Designing a nanobody against a metal-dependent transcriptional regulator

The target is a metal-dependent transcriptional regulator from Candidatus Naiadarchaeales, or possibly one domain of it. Its site is mostly helical, with tyrosines set among charged side chains.

Target sequence: MRKSEIESREMYLKAIYNIQRYEHRNARPVDVSKYLEVSKASVSEMVKKMRKQKLLVYKQGTAIRLTKQGLIGARKVTHHYKVLEDFFKRVLKLSEERAAKEACDLEHFFADDTITRLKRLTDTYSK

Starting nanobody: QVQLQESGGGLVQPGGSLRLSCAASGTSSIRILLGWYRQAPGKERELVASILFDGRRKYAESVEGRFTISRDNVKNTLYLQMNSLKPEDTAMYYCRDILKDSWGQGTQVTVSS

The predicted pose of the binder on its target:
């Protein structure tokens, strides 16, 4: 799978997950379109792909629901974001705006082990 | 039901600064996508700036470099720092929870010559 396809899929998982978590409802395709700033057609195409990959359940006219596999993926990329953001803020002393932007840009490209090591460094350094 | 209340508007001279605030109540959850909009007399509401809960920001071309959107998730408050104000910035400013399509009542900003 190409890096661009992995990045795109993870962006959708994160969007759907965050909408569900913080809006306390399942995401609608229009919510994902607004969150990611992509066309409704692009959302429709990706949702079809992710449904075939068993990452989500969706019926036209209803809300999107992540499967167990989809939730695992969404939690992973969300964890990567949080570790990177915290490292940028606490270790590198970047502003909130820049830490968030760079964490969002980079969350897709680190191995889990690297993220674990960054978390340990951050936790040790700020004490 | 989400309730949004803007404050911080007022009368200011060209070149001056104002900081708008938007307090949100009626929910304990983090709001995903928040924005500031403005409406000048006789014109449509336009997006001025938006911010995603993870810090991604977007600005209208007319305000980029002069305005800064920010949020405090602990205080559940959205801010708009407006610098180098111009008469063209005169408008009613509204905050909006974009996903819920919820609007505040607005706060007037007037930049007088």
């Amino acid at each position: 799978m190409r890096k661009s396809e992995i990045e795109s899929r993870e962006m959708y998982l994160k969007a759907i997950y965050n909408i569900q978590r913080y809006e306390h409802r399942n995401a609608r395709p229009v919510d994902v379109s607004k969150y990611l700033e992509v066309s409704k057609a692009s959302v429709s195409e990706m949702v079809k792909k992710m449904r075939k990959q068993k990452l989500l359940v969706y019926k036209q006219g209803t809300a999107i629901r992540l499967t167990k596999q989809g939730l695992i993926g969404a939690r992973k990329v969300t964890h990567h974001y949080k570790v990177l953001e915290d490292f940028f803020k606490r270790v590198l002393k970047l502003s909130e705006e820049r830490a968030a932007k760079e964490a969002c840009d980079l969350e897709h490209f680190f191995a889990d082990d690297t993220i674990t090591r960054l978390k340990r460094l951050t936790d040790t350094y700020s004490k | 039901q989400v309730q949004l209340q803007e404050s911080g508007g007022g009368l200011v001279q060209p070149g001056g600064s104002l900081r708008l605030s938007c307090a949100a109540s009626g929910t304990s959850s983090i709001r995903i996508l928040l924005g500031w909009y403005r409406q000048a007399p006789g014109k449509e509401r336009e997006l001025v700036a938006s911010i995603l809960f993870d810090g991604r920001r977007k600005y209208a071309e007319s305000v980029e470099g002069r305005f800064t959107i920010s949020r405090d998730n602990v205080k559940n408050t959205l801010y708009l720092q407006m610098n180098s104000l111009k008469p063209e910035d005169t408008a009613m400013y509204y905050c909006r929870d974009i996903l819920k399509d919820s609007w505040g009542q607005g706060t007037q900003v007037t930049v007088s010559s």

All structures and binding outcomes here are computed by a structure prediction model, not measured. Numbering runs sequentially along each chain, without an antibody scheme. Each trial changes the binder and is compared with the baseline, the best design so far.

Once Ile30Val in CDR1 and Asp54Phe and Gly55Ala in CDR2 are made, the predicted interaction weakens. In the baseline, Ile30 rests on target Tyr22, Gly55 grazes Ala100, and Asp54 forms a salt bridge to Lys14 and a backbone hydrogen bond to Tyr81. The variant cannot be placed reliably. Phenylalanine cannot keep the salt bridge, but any of the changes could be responsible.

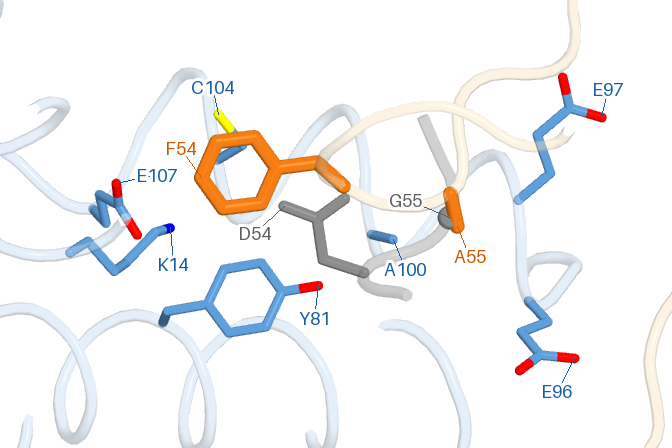
Asp54Phe and Gly55Ala near target Lys14, Tyr81 and Ala100, with old side chains gray, new ones orange and target residues blue. Here and below, any dashes link polar atoms that lie close in one sampled model; the discussion ignores those that don't recur across predictions.

Given Leu33Arg in CDR1 and Phe53Val in CDR2, the model expects diminished binding. Leu33 only brushes target Lys34, while Phe53 lies against Asn18, Tyr22 and Tyr35. The variant's position is uncertain, and the effects of adding a charge and removing a ring cannot be separated.

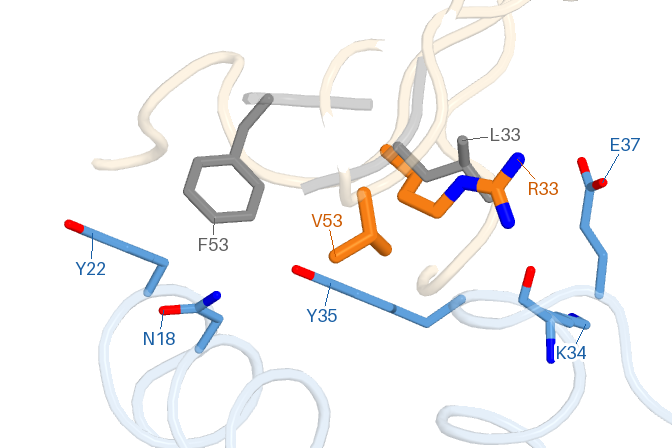
Leu33Arg and Phe53Val, overlaid on the earlier pose near target Tyr22, Lys34 and Tyr35.

Let's talk about Leu99Gly in CDR3. It is predicted to hurt binding badly. Leucine sits against target Asp31 and Lys34, and with glycine no dependable pose emerges. Removing the side chain probably costs packing and loosens the loop.

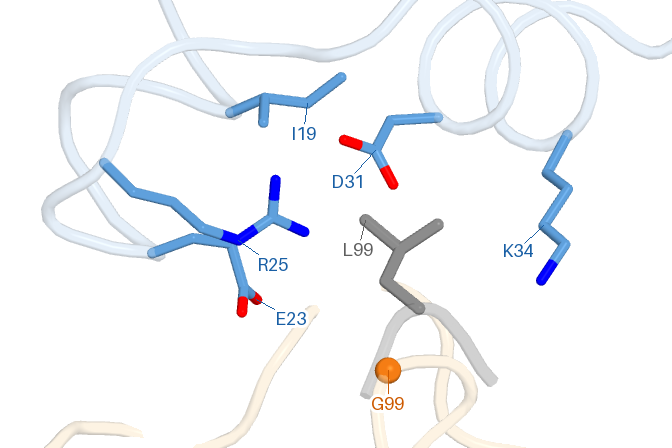
Leu99Gly, overlaid on the earlier pose near target Asp31 and Lys34.

If Leu99Lys and Lys100Ser are introduced into CDR3, modelled binding weakens sharply. Again the placement is unreliable. Serine cannot replace the salt bridge from Lys100 to target Glu23, and lysine at 99 would put a positive charge near target Lys34. Either could matter.

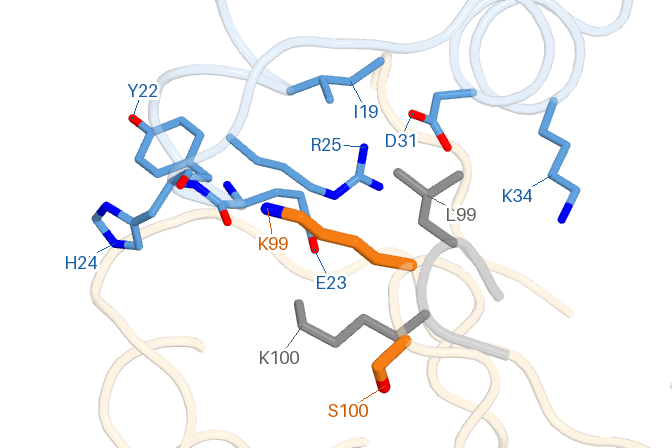
Leu99Lys and Lys100Ser, overlaid on the earlier pose near target Glu23, Asp31 and Lys34.

With Ile30Leu in CDR1, predicted affinity roughly matches the baseline. Both side chains lean on target Tyr22, which seems to accept either hydrophobic shape. Binder Ile98 gains a backbone hydrogen bond to Lys34 without evident benefit, and the starting design stays.

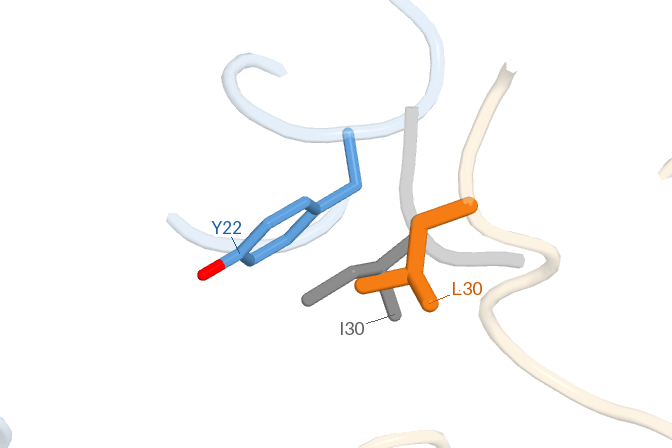
Ile30Leu beside target Tyr22.

If we introduce Leu99Ile in CDR3, we see tighter predicted binding. The side chain keeps target Asp31 and trades Lys34 for Glu23, while binder Arg56 picks up Lys101. Isoleucine branches closer to the backbone and may fit better here, though the contacts explain the gain only partly, since binder Asp54 loses Lys14 and Tyr81. This becomes the baseline.

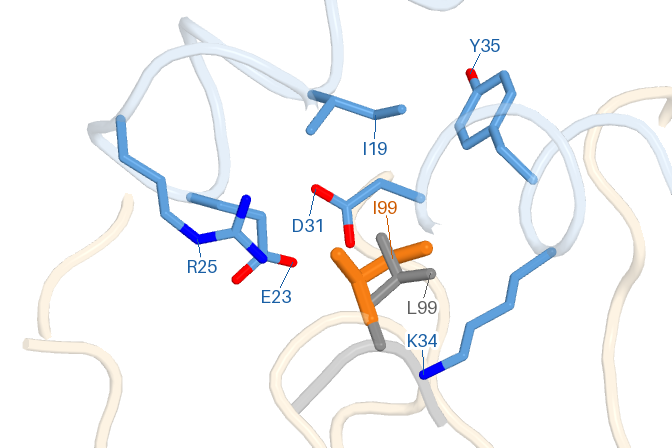
Leu99Ile among target Glu23, Asp31 and Lys34.

Once Arg31Pro is made in CDR1, the predicted interaction is severely undermined. Arginine lies against target Tyr22 in this baseline, and the proline variant has no trustworthy pose. Losing that contact or restricting the backbone may be costly in this setting.

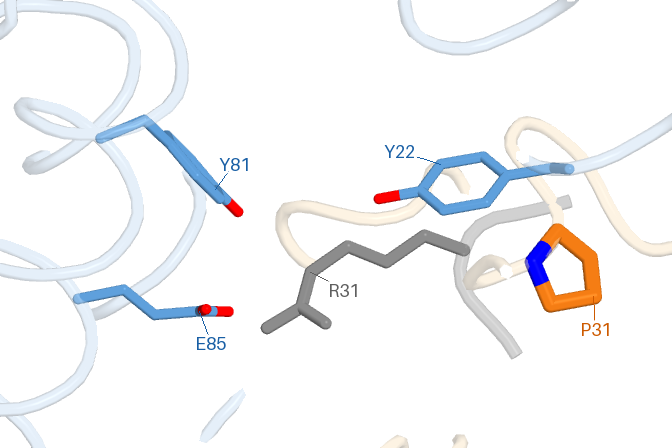
Arg31Pro, overlaid on the earlier pose near target Tyr22.

Given Ser29Ala in CDR1 with Phe53Val and Asp54Glu in CDR2, the model expects improved binding. The pose shifts. Position 29 lets go of target Tyr22, and position 53 moves onto it from Met11, Tyr35 and Leu36. Where Asp54 met Lys101 and Cys104, Glu54 makes a salt bridge to Lys14, a hydrogen bond to Tyr35 and a backbone hydrogen bond to Tyr81.

Binder Leu52 also settles on Tyr35, and Tyr59 hydrogen bonds to Glu97, while Arg56 leaves Lys101. The new arrangement plausibly explains the gain, but no single change can claim it. All three are carried forward.

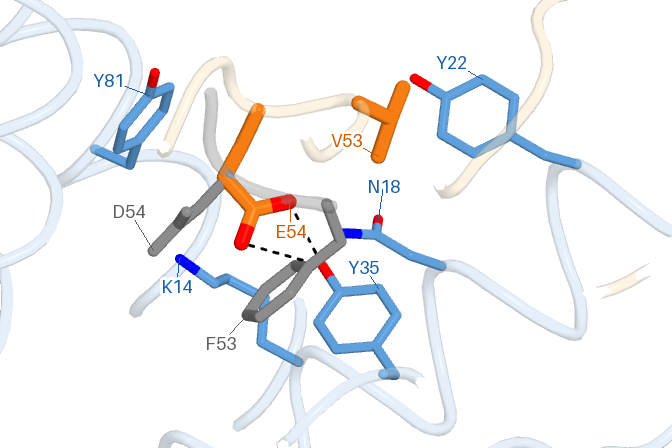
Phe53Val and Asp54Glu near target Lys14, Tyr22, Tyr35 and Tyr81, with the old binder overlaid on the new pose.

Let's talk about Ile30Leu in CDR1 with Glu54Asp in CDR2. Together they leave predicted binding about the same. Leu30 stays on target Tyr22, and the shorter acid keeps Lys14 and Tyr81. The hydrogen bonds from position 54 to Tyr35 and from binder Tyr59 to Glu97 disappear, so they seem dispensable here. The baseline stands.

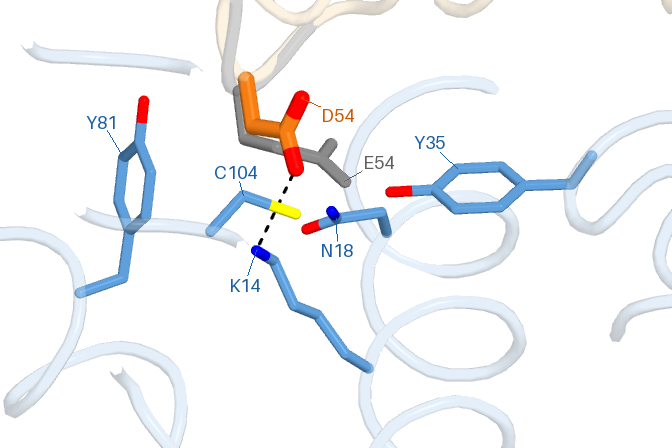
Glu54Asp near target Lys14, Tyr35 and Tyr81.

If Gly55Met, Arg56Glu and Arg57His are introduced into CDR2, modelled binding falls steeply. Met55 presses on target Ala100, which glycine only grazed, and His57 keeps contact with Glu97 and adds a hydrogen bond. Glu56 nearly loses Cys104. Swapping two arginines for an acid and a mostly neutral residue may suit this acid-rich helix poorly, though methionine's bulk could also contribute.

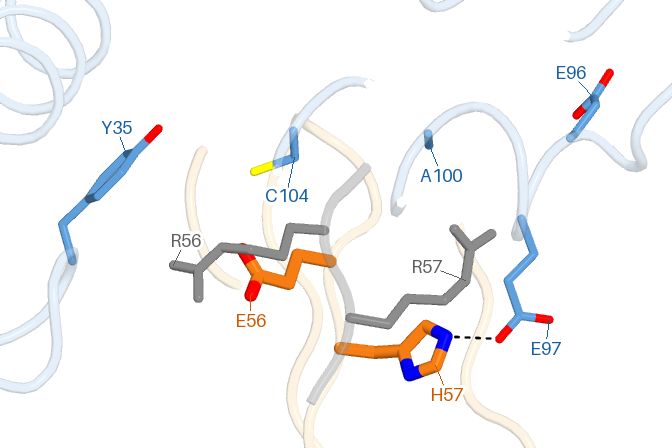
Arg56Glu and Arg57His near target Glu97, Ala100 and Cys104.

With Arg56Tyr in CDR2, predicted affinity is about level with the baseline. The ring keeps target Cys104 and adds Lys101. This suggests that position 56 needs no positive charge if its side chain can lie along the helix. Arginine is retained.

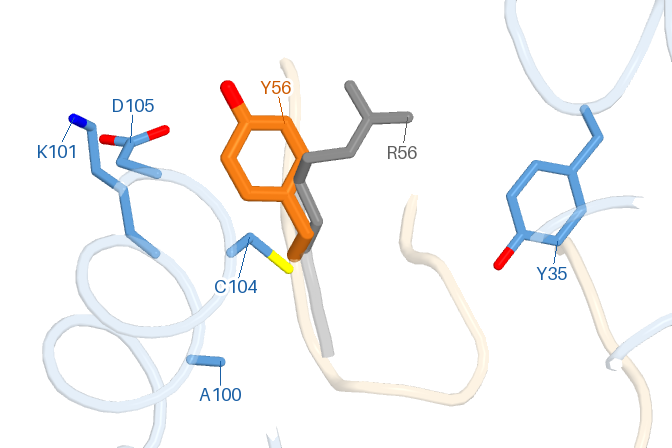
Arg56Tyr near target Lys101 and Cys104.

If we introduce Ile98Tyr in CDR3, we see much looser predicted binding. Isoleucine rests against target Lys34 and makes a backbone hydrogen bond to it. With tyrosine, the model cannot settle on a pose, perhaps because the ring is too large for this spot.

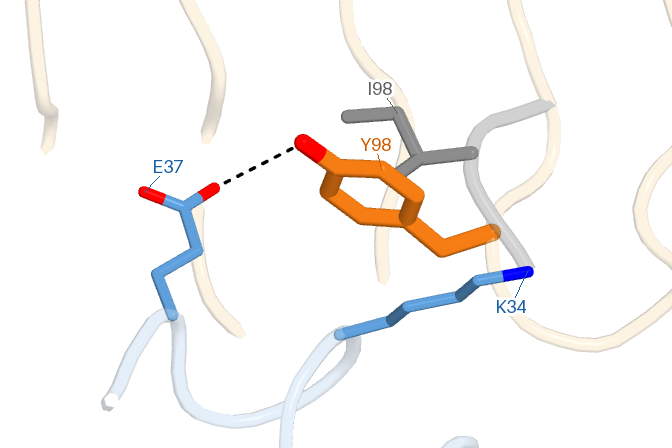
Ile98Tyr near target Lys34 and Glu37.

Once Arg57Lys is made in CDR2, the predicted interaction is weaker. Lysine keeps arginine's packing on target Glu97 and even adds a salt bridge, while binder Tyr59 loses its hydrogen bond there. That bond was lost earlier without a clear cost, so the contacts leave this result largely unexplained.

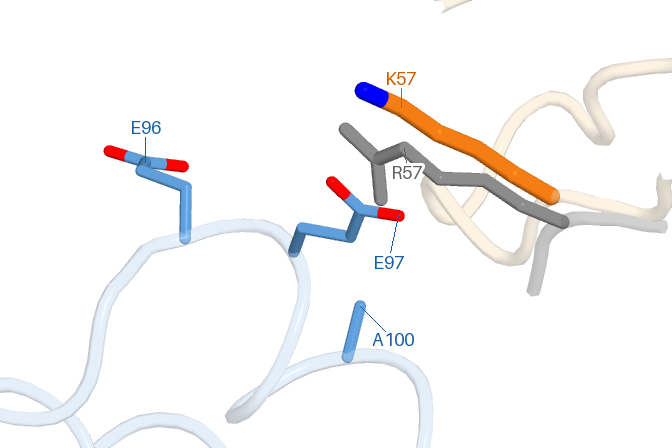
Arg57Lys beside target Glu97.

Given Ile32Lys in CDR1, the model expects greatly diminished binding. Isoleucine nestles among target Ile19, Tyr22, Glu23 and Tyr35. Lysine keeps only Glu23, now with a salt bridge. Binder Arg31 and Leu33 gain contacts with Tyr22 and Tyr35, respectively, but Ile30 loses Tyr22 and Ile98 loses Lys34. A charge pair appears to be a poor trade for filling this largely hydrophobic hollow.

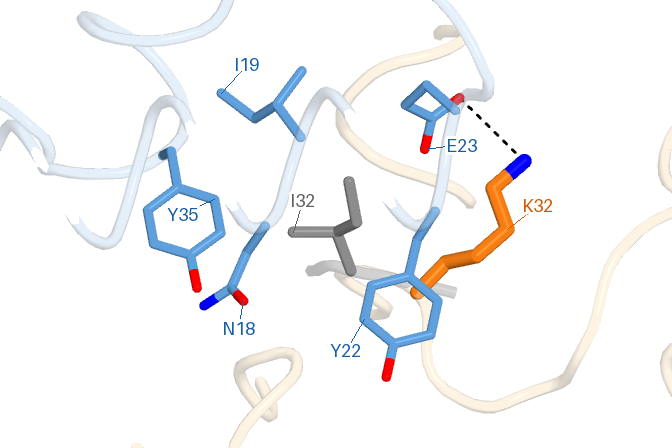
Ile32Lys among target Ile19, Tyr22, Glu23 and Tyr35.

Let's talk about Ile32Val in CDR1. It is predicted to help binding. Valine keeps the same target partners as isoleucine, and the only new encounter, binder Asp97 near Glu23, should be repulsive. The contacts do not account for the gain, though a smaller hydrophobic side chain may sit more comfortably. Val32 joins the baseline.

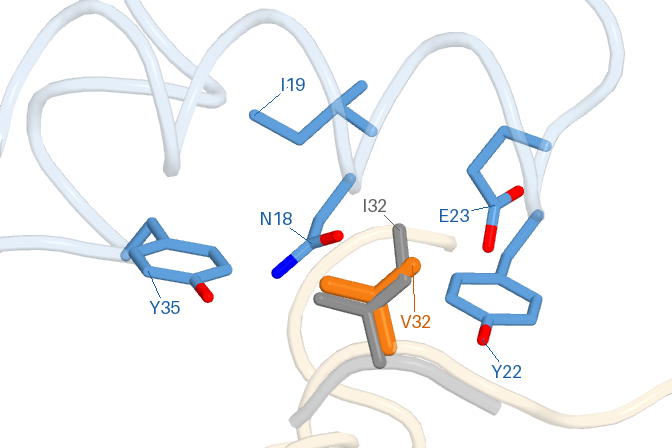
Ile32Val among target Ile19, Tyr22, Glu23 and Tyr35.

If Arg31Pro and Leu33Lys are introduced into CDR1, modelled binding improves. Leu33 rested on target Lys34, whereas Lys33 hydrogen bonds to the backbone of Lys34 and Tyr35 and forms a salt bridge with Glu37. Pro31 just brushes Glu23. Binder Ala29 gains Glu23, Val32 gains Asn18, and Ile30 pairs its backbone with that of Tyr22, while Ile98 leaves Lys34.

Arg31 has no stable target contact in this baseline, which may be why proline is accepted now after faring badly before. The gain belongs to the pair, and both changes are kept.

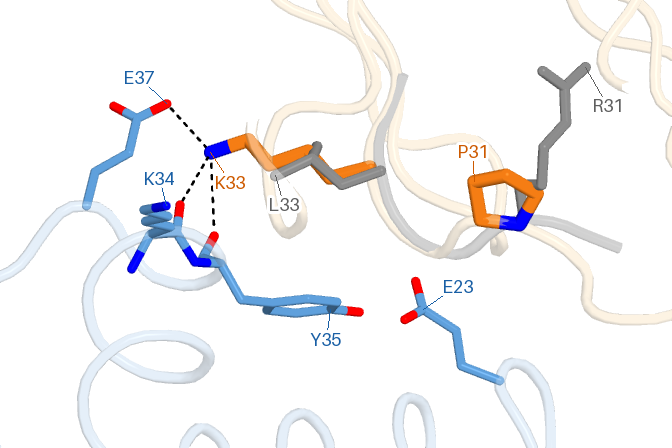
Arg31Pro and Leu33Lys near target Glu23, Lys34, Tyr35 and Glu37.

That design is the overall best, with a confidently modelled interface and far better predicted binding than the start. It carries Ser29Ala, Arg31Pro, Ile32Val, Leu33Lys, Phe53Val, Asp54Glu and Leu99Ile.

Final nanobody: QVQLQESGGGLVQPGGSLRLSCAASGTSAIPVKLGWYRQAPGKERELVASILVEGRRKYAESVEGRFTISRDNVKNTLYLQMNSLKPEDTAMYYCRDIIKDSWGQGTQVTVSS

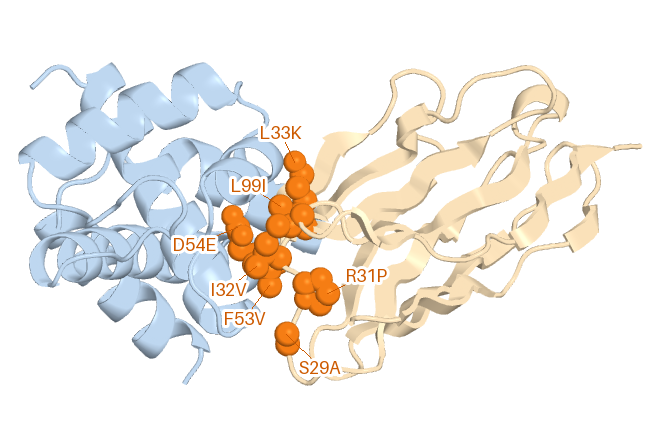
The final complex, with the target pale blue, the binder pale orange and side chains that differ from the start as orange spheres.

The predictions favor compact hydrophobic side chains at the center of this site. Binder Val32 fills the hollow by target Ile19, Tyr22 and Tyr35, supported by Leu52, Val53 and isoleucine or leucine at 30. Isoleucine is the preferred residue among those tried at 99, against Asp31 and Lys34.

Around that center, they favor an acid at binder position 54 facing target Lys14 and Tyr81, arginine or tyrosine at 56 along Cys104, and arginine at 57 by Glu97. The best design also pairs Lys33 with Glu37 and Lys100 with Glu23, though neither was tested alone. The predictions argue against lysine at 32 or 57, tyrosine at 98 and glycine at 99, and they support proline at 31 only in the later design, alongside Lys33.